# Reading a nanobody interface, mutation by mutation

The target is a bacterial protein annotated as a putative pterin-4-alpha-carbinolamine dehydratase. The binder is a nanobody of 125 residues, with three variable loops (CDR1, CDR2 and CDR3) on a supporting framework.

Target sequence: MQTQSARLSDEEIQVRLLGISDWQLERGELQSTFSLASFPQAIFFVDAIAHIAEVEQHHPDIGIAYDKVTLRIATHSAGGITEKDFKLARRVNQLWQVLSAL

Starting nanobody: EVQLVESGGGLVQPGGSLRLSCAASGVTLDPAFVGWFRQAPGKGREFVATHYSWRKGQRTNYADSVKGRFTISRDNAGNSVYLQMNSLRAEDTAVYYCLFLYVSSDSDNEIYIYWGQGTQVTVSS

The two are predicted to dock like this:
């Protein structure tokens, strides 16, 4: 059974953002936009993210505009950002690093 | 150590068929995601097909350019994935790479993504 993570302070958030510089805090959510080579490749990226989110039992808001994917992550039950949000963002970055290195 | 080995590439005439295979070894986890990507000269690696399974459900997705001509399948008993390629065209010429994605349920939920070395497919008369 997962325990609910505690809401992070603004200072704690800023420190952790240094480790994921491609993400920013926007309207109380971790946000990043990824550009894929095509719409089908964007759908593949989203499918992989969806699987990761299901394993974690923690889900981002996902926006798709053609070949761009925007993710927004927060812990609504905690009223802010928690460590779960940063963990999910780091896992998305691991996926992106593999795909973008091609 | 995990290794992915593609096979089945080669030279084929337009309209022909090839069957690609990818076998994973050195891993005991079942992959959640398996798929095929390809890279033509001077271009980025593009999505071709994926087989996704979750619990008792599964889904396949195809790039529009290959839909109806290519079929992805997966070995029920092992860590192998296949790509049946029919009605091949010159634009299918590329190096084809398989991808396996694993997610650890412990160890900080790390993601493990493996690519094969690639197999060349050339469609030319």
């Amino acid at each position: 059974m997962q325990t609910q993570s505690a809401r992070l302070s603004d200072e704690e958030i800023q420190v952790r953002l240094l480790g994921i510089s491609d993400w920013q805090l926007e309207r109380g959510e971790l946000q990043s936009t990824f550009s894929l080579a095509s719409f089908p490749q964007a759908i593949f990226f989203v499918d992989a993210i969806a699987h990761i989110a299901e394993v974690e039992q923690h889900h981002p808001d996902i926006g798709i505009a053609y070949d761009k994917v925007t993710l927004r992550i927060a812990t609504h039950s905690a009223g802010g950002i928690t460590e779960k949000d940063f963990k999910l963002a780091r896992r998305v970055n691991q996926l992106w690093q593999v795909l973008s290195a091609l | 150590e995990v290794q992915l080995v593609e096979s089945g590439g080669g030279l084929v005439q337009p309209g022909g068929s090839l069957r690609l295979s990818c076998a994973a070894s050195g891993v005991t986890l079942d992959p959640a995601f398996v798929g095929w990507f390809r890279q033509a000269p001077g271009k980025g690696r593009e999505f071709v097909a994926t087989h996704y399974s979750w619990r008792k459900g599964q889904r396949t997705n195809y790039a529009d350019s290959v839909k109806g001509r290519f079929t992805i399948s997966r070995d029920n008993a092992g860590n192998s994935v296949y790509l049946q390629m029919n009605s091949l065209r010159a634009e299918d010429t590329a190096v084809y790479y398989c991808l396996f994605l694993y997610v650890s349920s412990d160890s900080d939920n790390e993601i493990y993504i493996y690519w094969g070395q690639g197999t060349q497919v050339t469609v030319s008369s």

The site is mostly helical and spans two stretches of the target, roughly Pro40 to Gln57 and Lys87 to Leu102. Numbering runs sequentially along each chain and follows no antibody scheme. All structures and binding effects here come from computation, with nothing measured.

## 1. I113F

Ile113, in the binder's CDR3, rests against the target's Leu95 and Val98. Is I113F predicted to favour binding?

Yes, strongly, and it becomes the best design so far. Phe113 touches the same pair, and its broad ring may cover them more fully. Elsewhere the binder gains contacts with the target's Ile43, Ala50 and Leu102, while its Trp54 leaves the target's His51 and Val55, so the benefit may not be purely local.

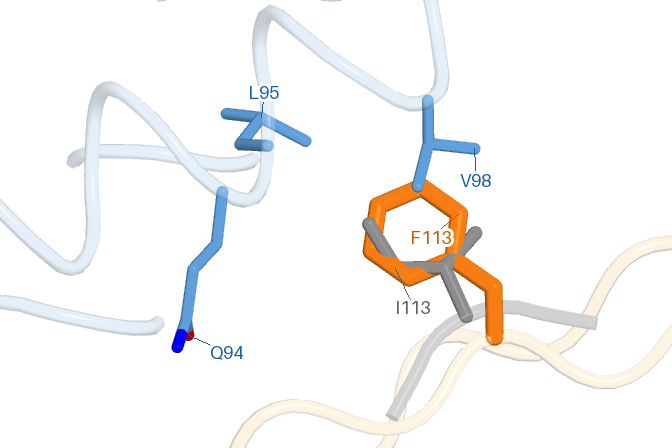
I113F beside the target's Gln94, Leu95 and Val98, with the old side chain gray, the new one orange and target residues blue. Throughout, dashed lines are the polar contacts of just the one model drawn; some don't hold up in repeat predictions, and the text doesn't count them.

## 2. L99D

The binder's Leu99, in CDR3, lies against the target's Phe44. Would L99D hurt the modelled binding?

Yes, it is predicted to hurt, so leucine stays. Asp99 finds no steady partner, and the binder's Tyr52 loses the target's Ala50. A carboxylate is costly to take out of water and probably gets little in return from a phenyl ring.

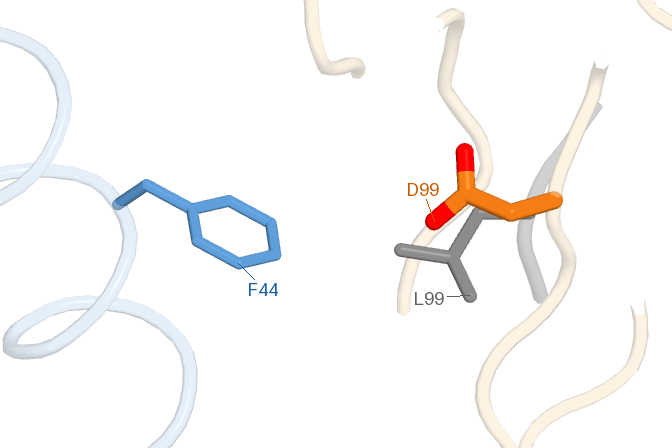
L99D beside the target's Phe44.

## 3. S105Y, I111V and F113Y

In the binder's CDR3, Ser105 grazes the target's Val55, Ile111 meets its Ile52 and Arg91, and Phe113 covers its Leu95 and Val98. Where does a variant with S105Y, I111V and F113Y land relative to the best design so far?

Far below it, by prediction, and it is dropped. The variant has no reliable placement on the target. It adds bulk, removes a methyl group and brings a hydroxyl toward a nonpolar patch all at once, so the blame cannot be divided.

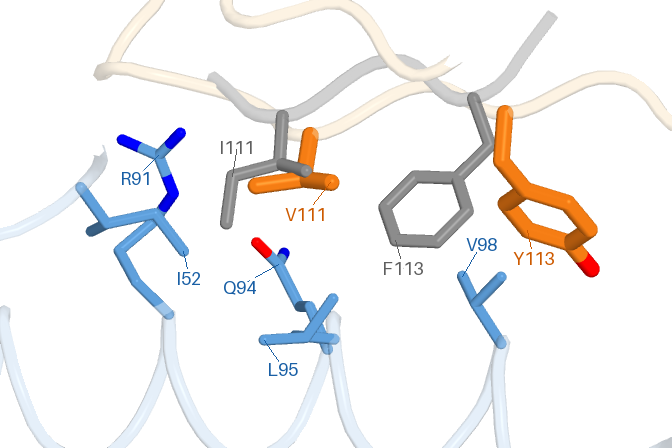
F113Y and I111V with the target's Ile52, Arg91, Gln94, Leu95 and Val98.

## 4. I111Y

The binder's Ile111 bridges the two stretches of the site, touching the target's Ile52 and Arg91. After I111Y, does predicted binding go down?

Yes, a long way, and isoleucine stays. No convincing complex emerges. A flat ring tipped with a hydroxyl may fit poorly where a compact, branched side chain sits.

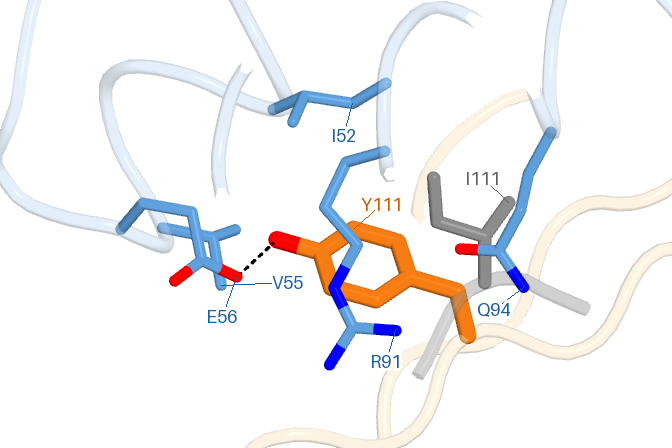
I111Y among the target's Ile52, Val55, Glu56, Arg91 and Gln94.

## 5. T50L

Thr50, in the binder's CDR2, sits against the target's Phe44. Is modelled binding lost with T50L?

Yes, it declines steeply, and threonine is kept. The binder's position becomes uncertain. Leucine is ordinarily a good neighbour for phenylalanine, but it may be too large here, or threonine's hydroxyl may matter.

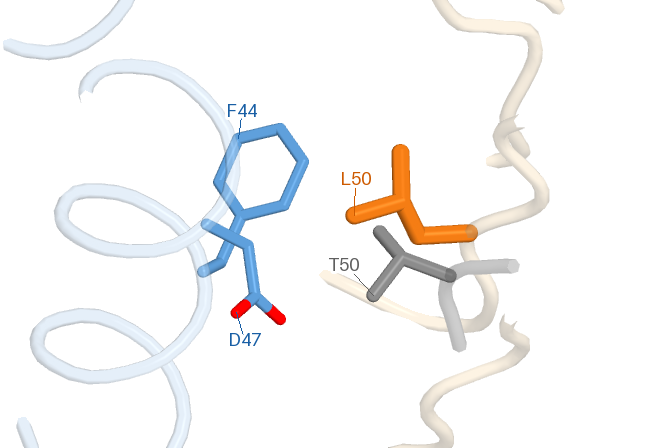
T50L near the target's Phe44 and Asp47.

## 6. I111W

The binder's Ile111 still contacts the target's Ile52 and Arg91. With I111W, is predicted binding tightened or loosened?

Loosened, by the look of it, so the mutation is set aside. Trp111 keeps both partners and reaches the target's Ala48, and the binder gains contacts at the target's His51 and Glu54. However, the binder's Phe37, Tyr52 and Asn61 lose the target's Phe44, Ala50 and Ile43, respectively. The big ring may shift the whole binder, though size cannot be the full story, since the smaller tyrosine fares worse.

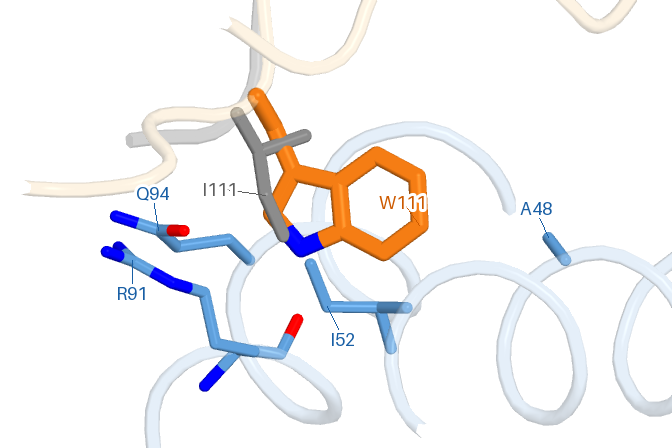
I111W with the target's Ala48, Ile52, Arg91 and Gln94.

## 7. L101R

Leu101, in the binder's CDR3, touches the target's Ala48. Is L101R expected to be a favourable change?

No, it is predicted to be very unfavourable and is discarded. The variant finds no dependable binding position. Alanine offers only a methyl group, so arginine's charge probably ends up in a cramped, poorly solvated spot.

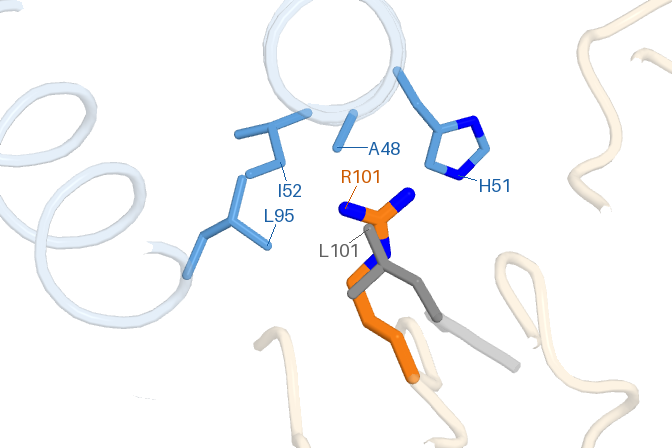
L101R near the target's Ala48, His51, Ile52 and Leu95.

## 8. R59S, S104G and D108I

The binder's Arg59, in CDR2, forms a salt bridge with the target's Asp47. In CDR3, Ser104 brushes the target's Val55, and Asp108 has a backbone hydrogen bond with the target's Arg91. Would R59S, S104G and D108I together hurt binding in the model?

Yes, badly, and none is kept. The complex is too uncertain to read. Losing the salt bridge, making the loop more flexible or removing an acid from a basic neighbourhood could each contribute.

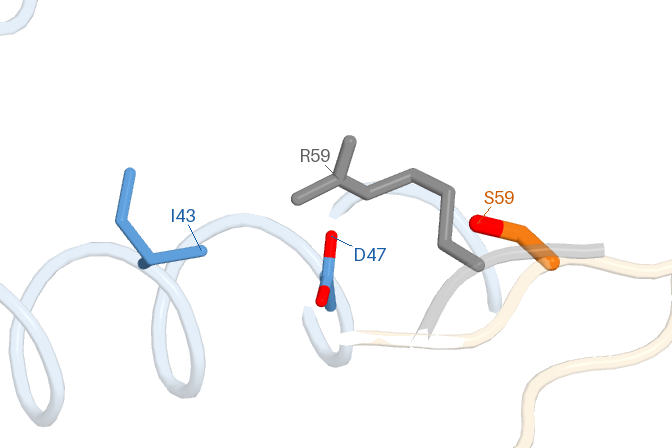
R59S beside the target's Ile43 and Asp47.

## 9. S105F

Ser105, in the binder's CDR3, is only just within reach of the target's Val55. Where does the S105F variant land in the predictions?

Far below the best design so far, so serine stays. Phe105 does settle against that valine, and the contacts leave the loss unexplained. An added hydrophobic contact is no guarantee of a better design.

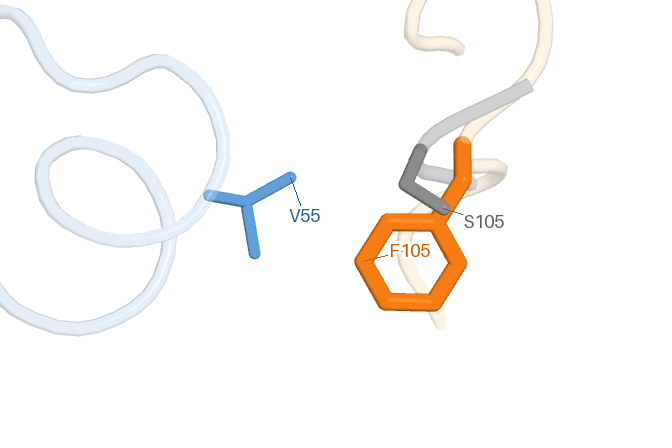
S105F beside the target's Val55.

## 10. F33N

Phe33, in the binder's CDR1, lies against the target's Phe44, Asp47, Ala48 and His51. After F33N, does modelled binding go down?

Yes, sharply, and the variant is dropped. It cannot be placed with confidence. A small polar amide is probably a poor cover for the nonpolar surface of the target's Phe44 and Ala48.

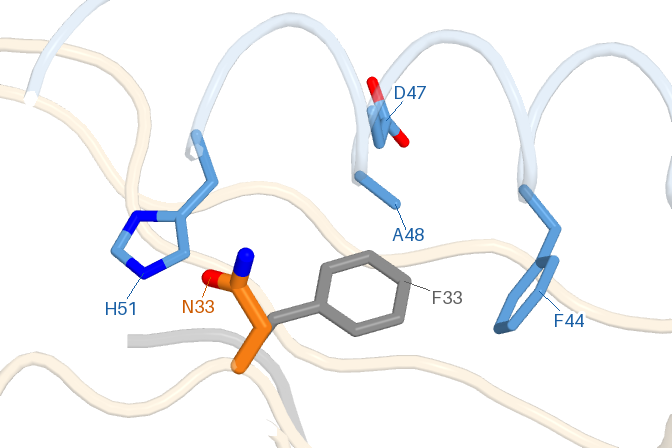
F33N, with the variant laid onto the earlier design's pose, beside the target's Phe44, Asp47, Ala48 and His51.

## 11. F33R

The binder's Phe33 occupies that same patch, which includes the target's acidic Asp47. Is predicted binding lost with F33R?

Yes, it declines greatly, and phenylalanine stays. Again no trustworthy complex forms. Arginine could in principle pair with the acid, but this result and the asparagine one suggest that the position prefers a nonpolar side chain.

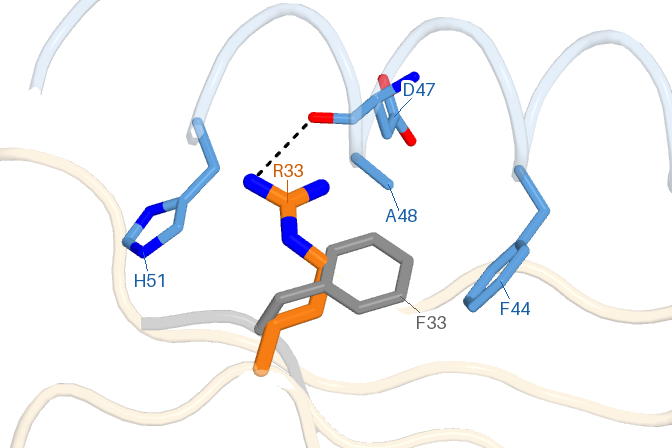
F33R with the target's Phe44, Asp47, Ala48 and His51.

## 12. N109D

Asn109, in the binder's CDR3, makes a backbone hydrogen bond with the target's Arg91. With N109D, is modelled binding tightened or loosened?

Tightened, it appears, and this variant becomes the best design so far. Asp109 keeps that bond, adds one with the target's Gln94 and forms a salt bridge with its Arg90. The binder's Asp106 and Ile111 gain backbone hydrogen bonds with the target's Lys87 and Gln94, respectively. A negative charge in nearly the same shape likely draws the loop onto this basic helix.

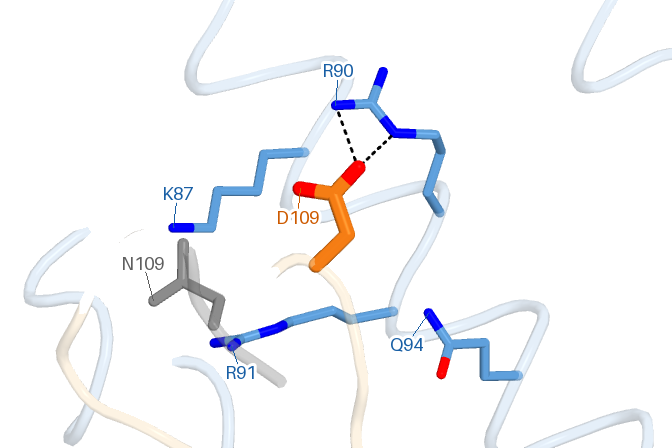
N109D, with the old binder laid onto the new pose, beside the target's Lys87, Arg90, Arg91 and Gln94.

## 13. Y52R, R59G and I111V

In the binder's CDR2, Tyr52 touches the target's Ala50 and His51, and Arg59 pairs with its Asp47. The binder's Ile111 now meets the target's Ile52, Arg91, Gln94 and Leu95. Are Y52R, R59G and I111V together predicted to be favourable?

No, highly unfavourable, and all are dropped. The binder has no well-defined position. An aromatic contact, a salt bridge and some nonpolar bulk are disturbed together, so no single cause can be picked out.

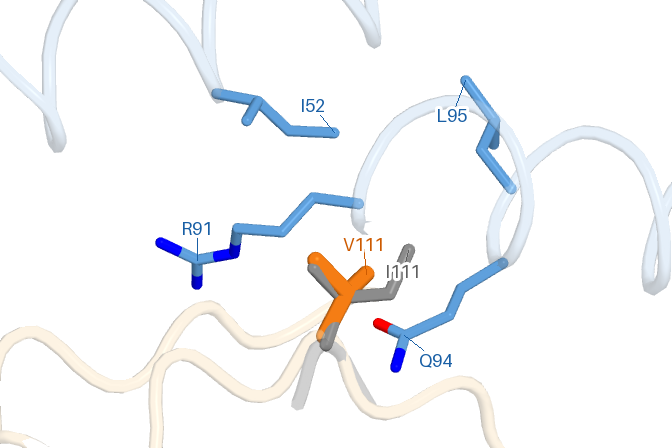
I111V among the target's Ile52, Arg91, Gln94 and Leu95.

## 14. F33V, Y52W and R59H

The binder's Phe33 spans the target's Phe44, Asp47, Ala48 and His51, with Tyr52 against the target's Ala50 and His51 and Arg59 paired with its Asp47. Would F33V, Y52W and R59H hurt predicted binding?

No, there is likely no real effect, and the best design so far stands. Val33 retains only the target's His51, but Trp52 spreads across the target's Asp47, Ala50, His51 and Glu54, hydrogen bonding to the histidine. His59 replaces the salt bridge with a hydrogen bond. Gains and losses may be cancelling.

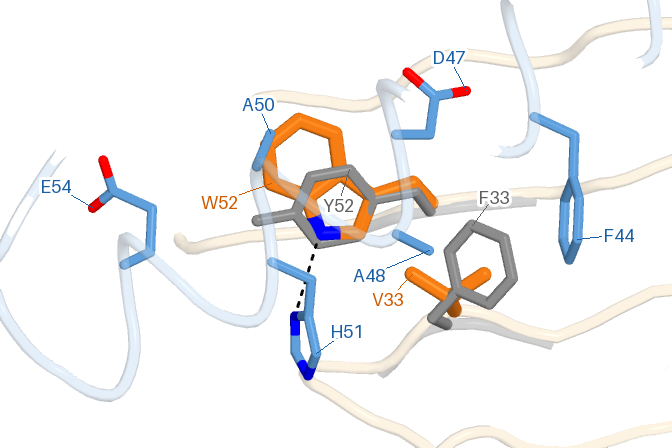
Y52W and F33V with the target's Phe44, Asp47, Ala48, Ala50, His51 and Glu54.

## 15. I111V

The binder's Ile111 touches the target's Ile52, Arg91, Gln94 and Leu95. Where is a variant with I111V alone predicted to land?

Far below the best design so far, so isoleucine remains. Val111 keeps the target's Arg91 and Gln94 but loses both hydrophobic partners, and some contacts around the binder's CDR2 disappear. One missing methyl group seems to leave the space underfilled. This could account for the two combinations containing I111V, though it does not clear their other mutations.

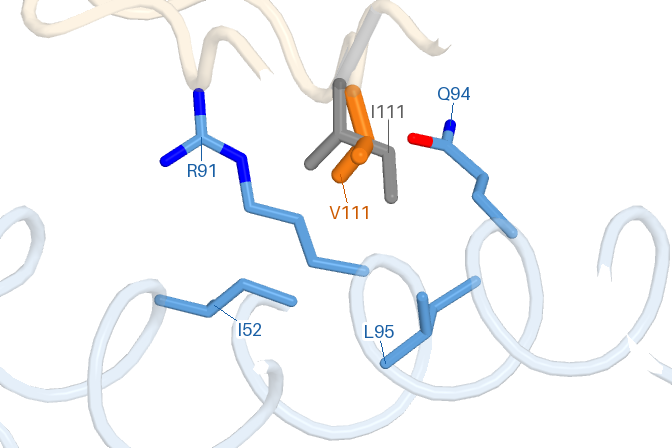
I111V with the target's Ile52, Arg91, Gln94 and Leu95.

## 16. S104G

The binder's Ser104, in CDR3, now has a backbone hydrogen bond with the target's Arg91. After S104G, does computed binding go down?

Yes, it does, and serine is kept. The bond survives and the binder's Ser105 adds another to the same arginine, so the contacts do not explain the decline. Glycine may make the loop more flexible and costlier to hold in place.

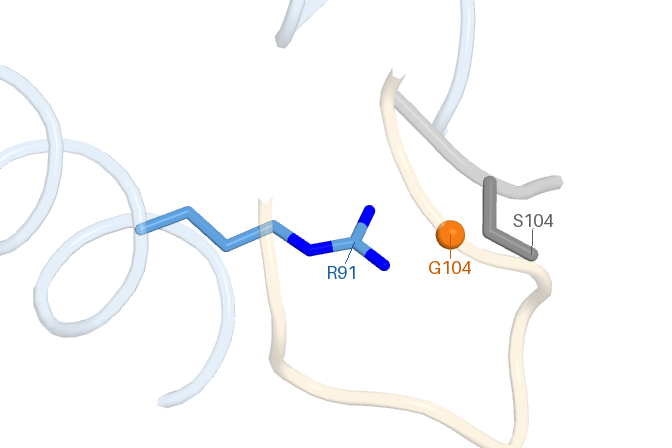
S104G beside the target's Arg91.

## 17. F33L, W54L and F113I

The binder's Phe33 covers the target's Phe44, Asp47, Ala48 and His51. Its Trp54, in CDR2, has no consistent partner, and its Phe113 rests on the target's Leu95 and Val98. Is predicted binding lost with F33L, W54L and F113I?

No, it improves, making this the best design so far. Leu33 keeps the target's Phe44, Ala48 and His51, Leu54 reaches its Glu54, and Ile113 holds the same pair as before. The binder's Pro31 and Leu33 gain backbone hydrogen bonds with the target's His51, and Tyr52 hydrogen bonds to the target's Asp47, while the binder's Asn61 and Leu101 lose some contacts.

Smaller side chains may let CDR1 and CDR2 settle closer, but no mutation earns individual credit. Undoing I113F could even carry a cost that the other two outweigh.

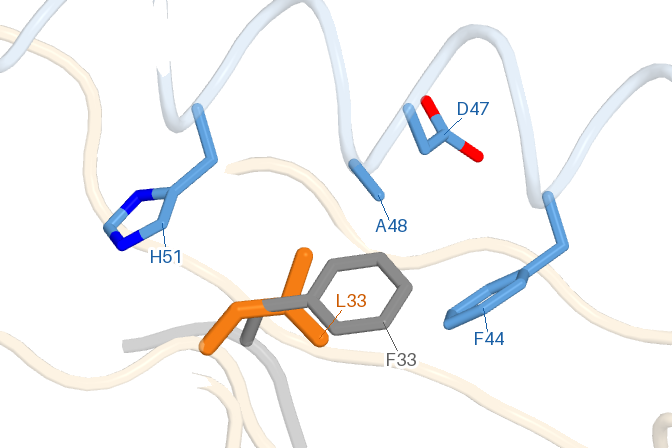
F33L beside the target's Phe44, Asp47, Ala48 and His51.

## 18. R55S

Arg55, in the binder's CDR2, touches and hydrogen bonds to the target's Gln57 and has a backbone hydrogen bond with its Glu54. With R55S, is predicted binding tightened or loosened?

Seemingly neither, so arginine stays. Ser55 keeps the backbone bond and trades the glutamine for another hydrogen bond to the target's Glu54. One polar contact at the rim appears to stand in for another.

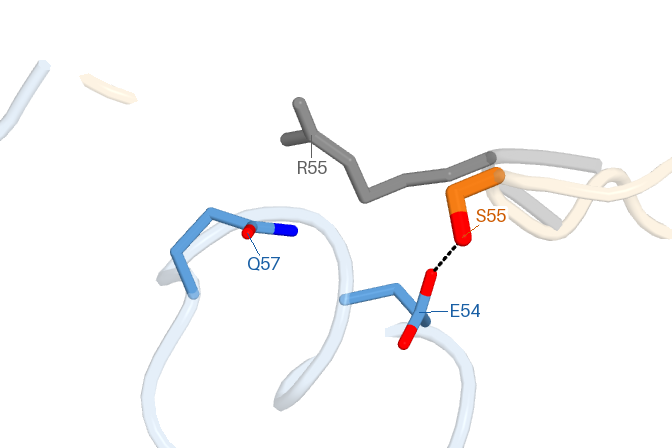
R55S with the target's Glu54 and Gln57.

## The resulting design

The best design overall is variant 17, which differs from the start by F33L, W54L and N109D. It is predicted to bind far better than the starting nanobody, with a confidently modelled interface.

Final nanobody: EVQLVESGGGLVQPGGSLRLSCAASGVTLDPALVGWFRQAPGKGREFVATHYSLRKGQRTNYADSVKGRFTISRDNAGNSVYLQMNSLRAEDTAVYYCLFLYVSSDSDDEIYIYWGQGTQVTVSS

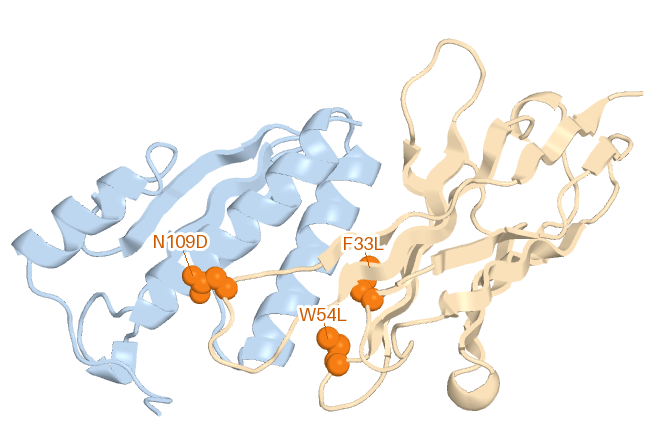
The whole final complex, with the target pale blue, the binder pale orange and side chains that differ from the start as orange spheres.

## What this target wants

The predictions favour nonpolar cover for the target's Phe44 and Ala48, with leucine or phenylalanine at binder position 33, supported by the binder's Thr50 and framework Phe37 and Phe47. At binder position 111, isoleucine beats every replacement tried, spanning the target's Ile52 and Leu95. Position 113 suits isoleucine or phenylalanine against the target's Leu95 and Val98, with phenylalanine ahead in the only isolated comparison.

Around this core, the predictions favour matched polar groups. The binder's Asp109 pairs with the target's Arg90, while its Tyr52, Arg59 and Asn61 converge on the target's Asp47. Binder position 55 accepts either arginine or serine.

They argue against charged replacements for the binder's Leu99 and Leu101, asparagine or arginine at 33, leucine at 50, glycine at 104 and phenylalanine at 105. At 111, both shortening the side chain and making it aromatic weaken predicted binding.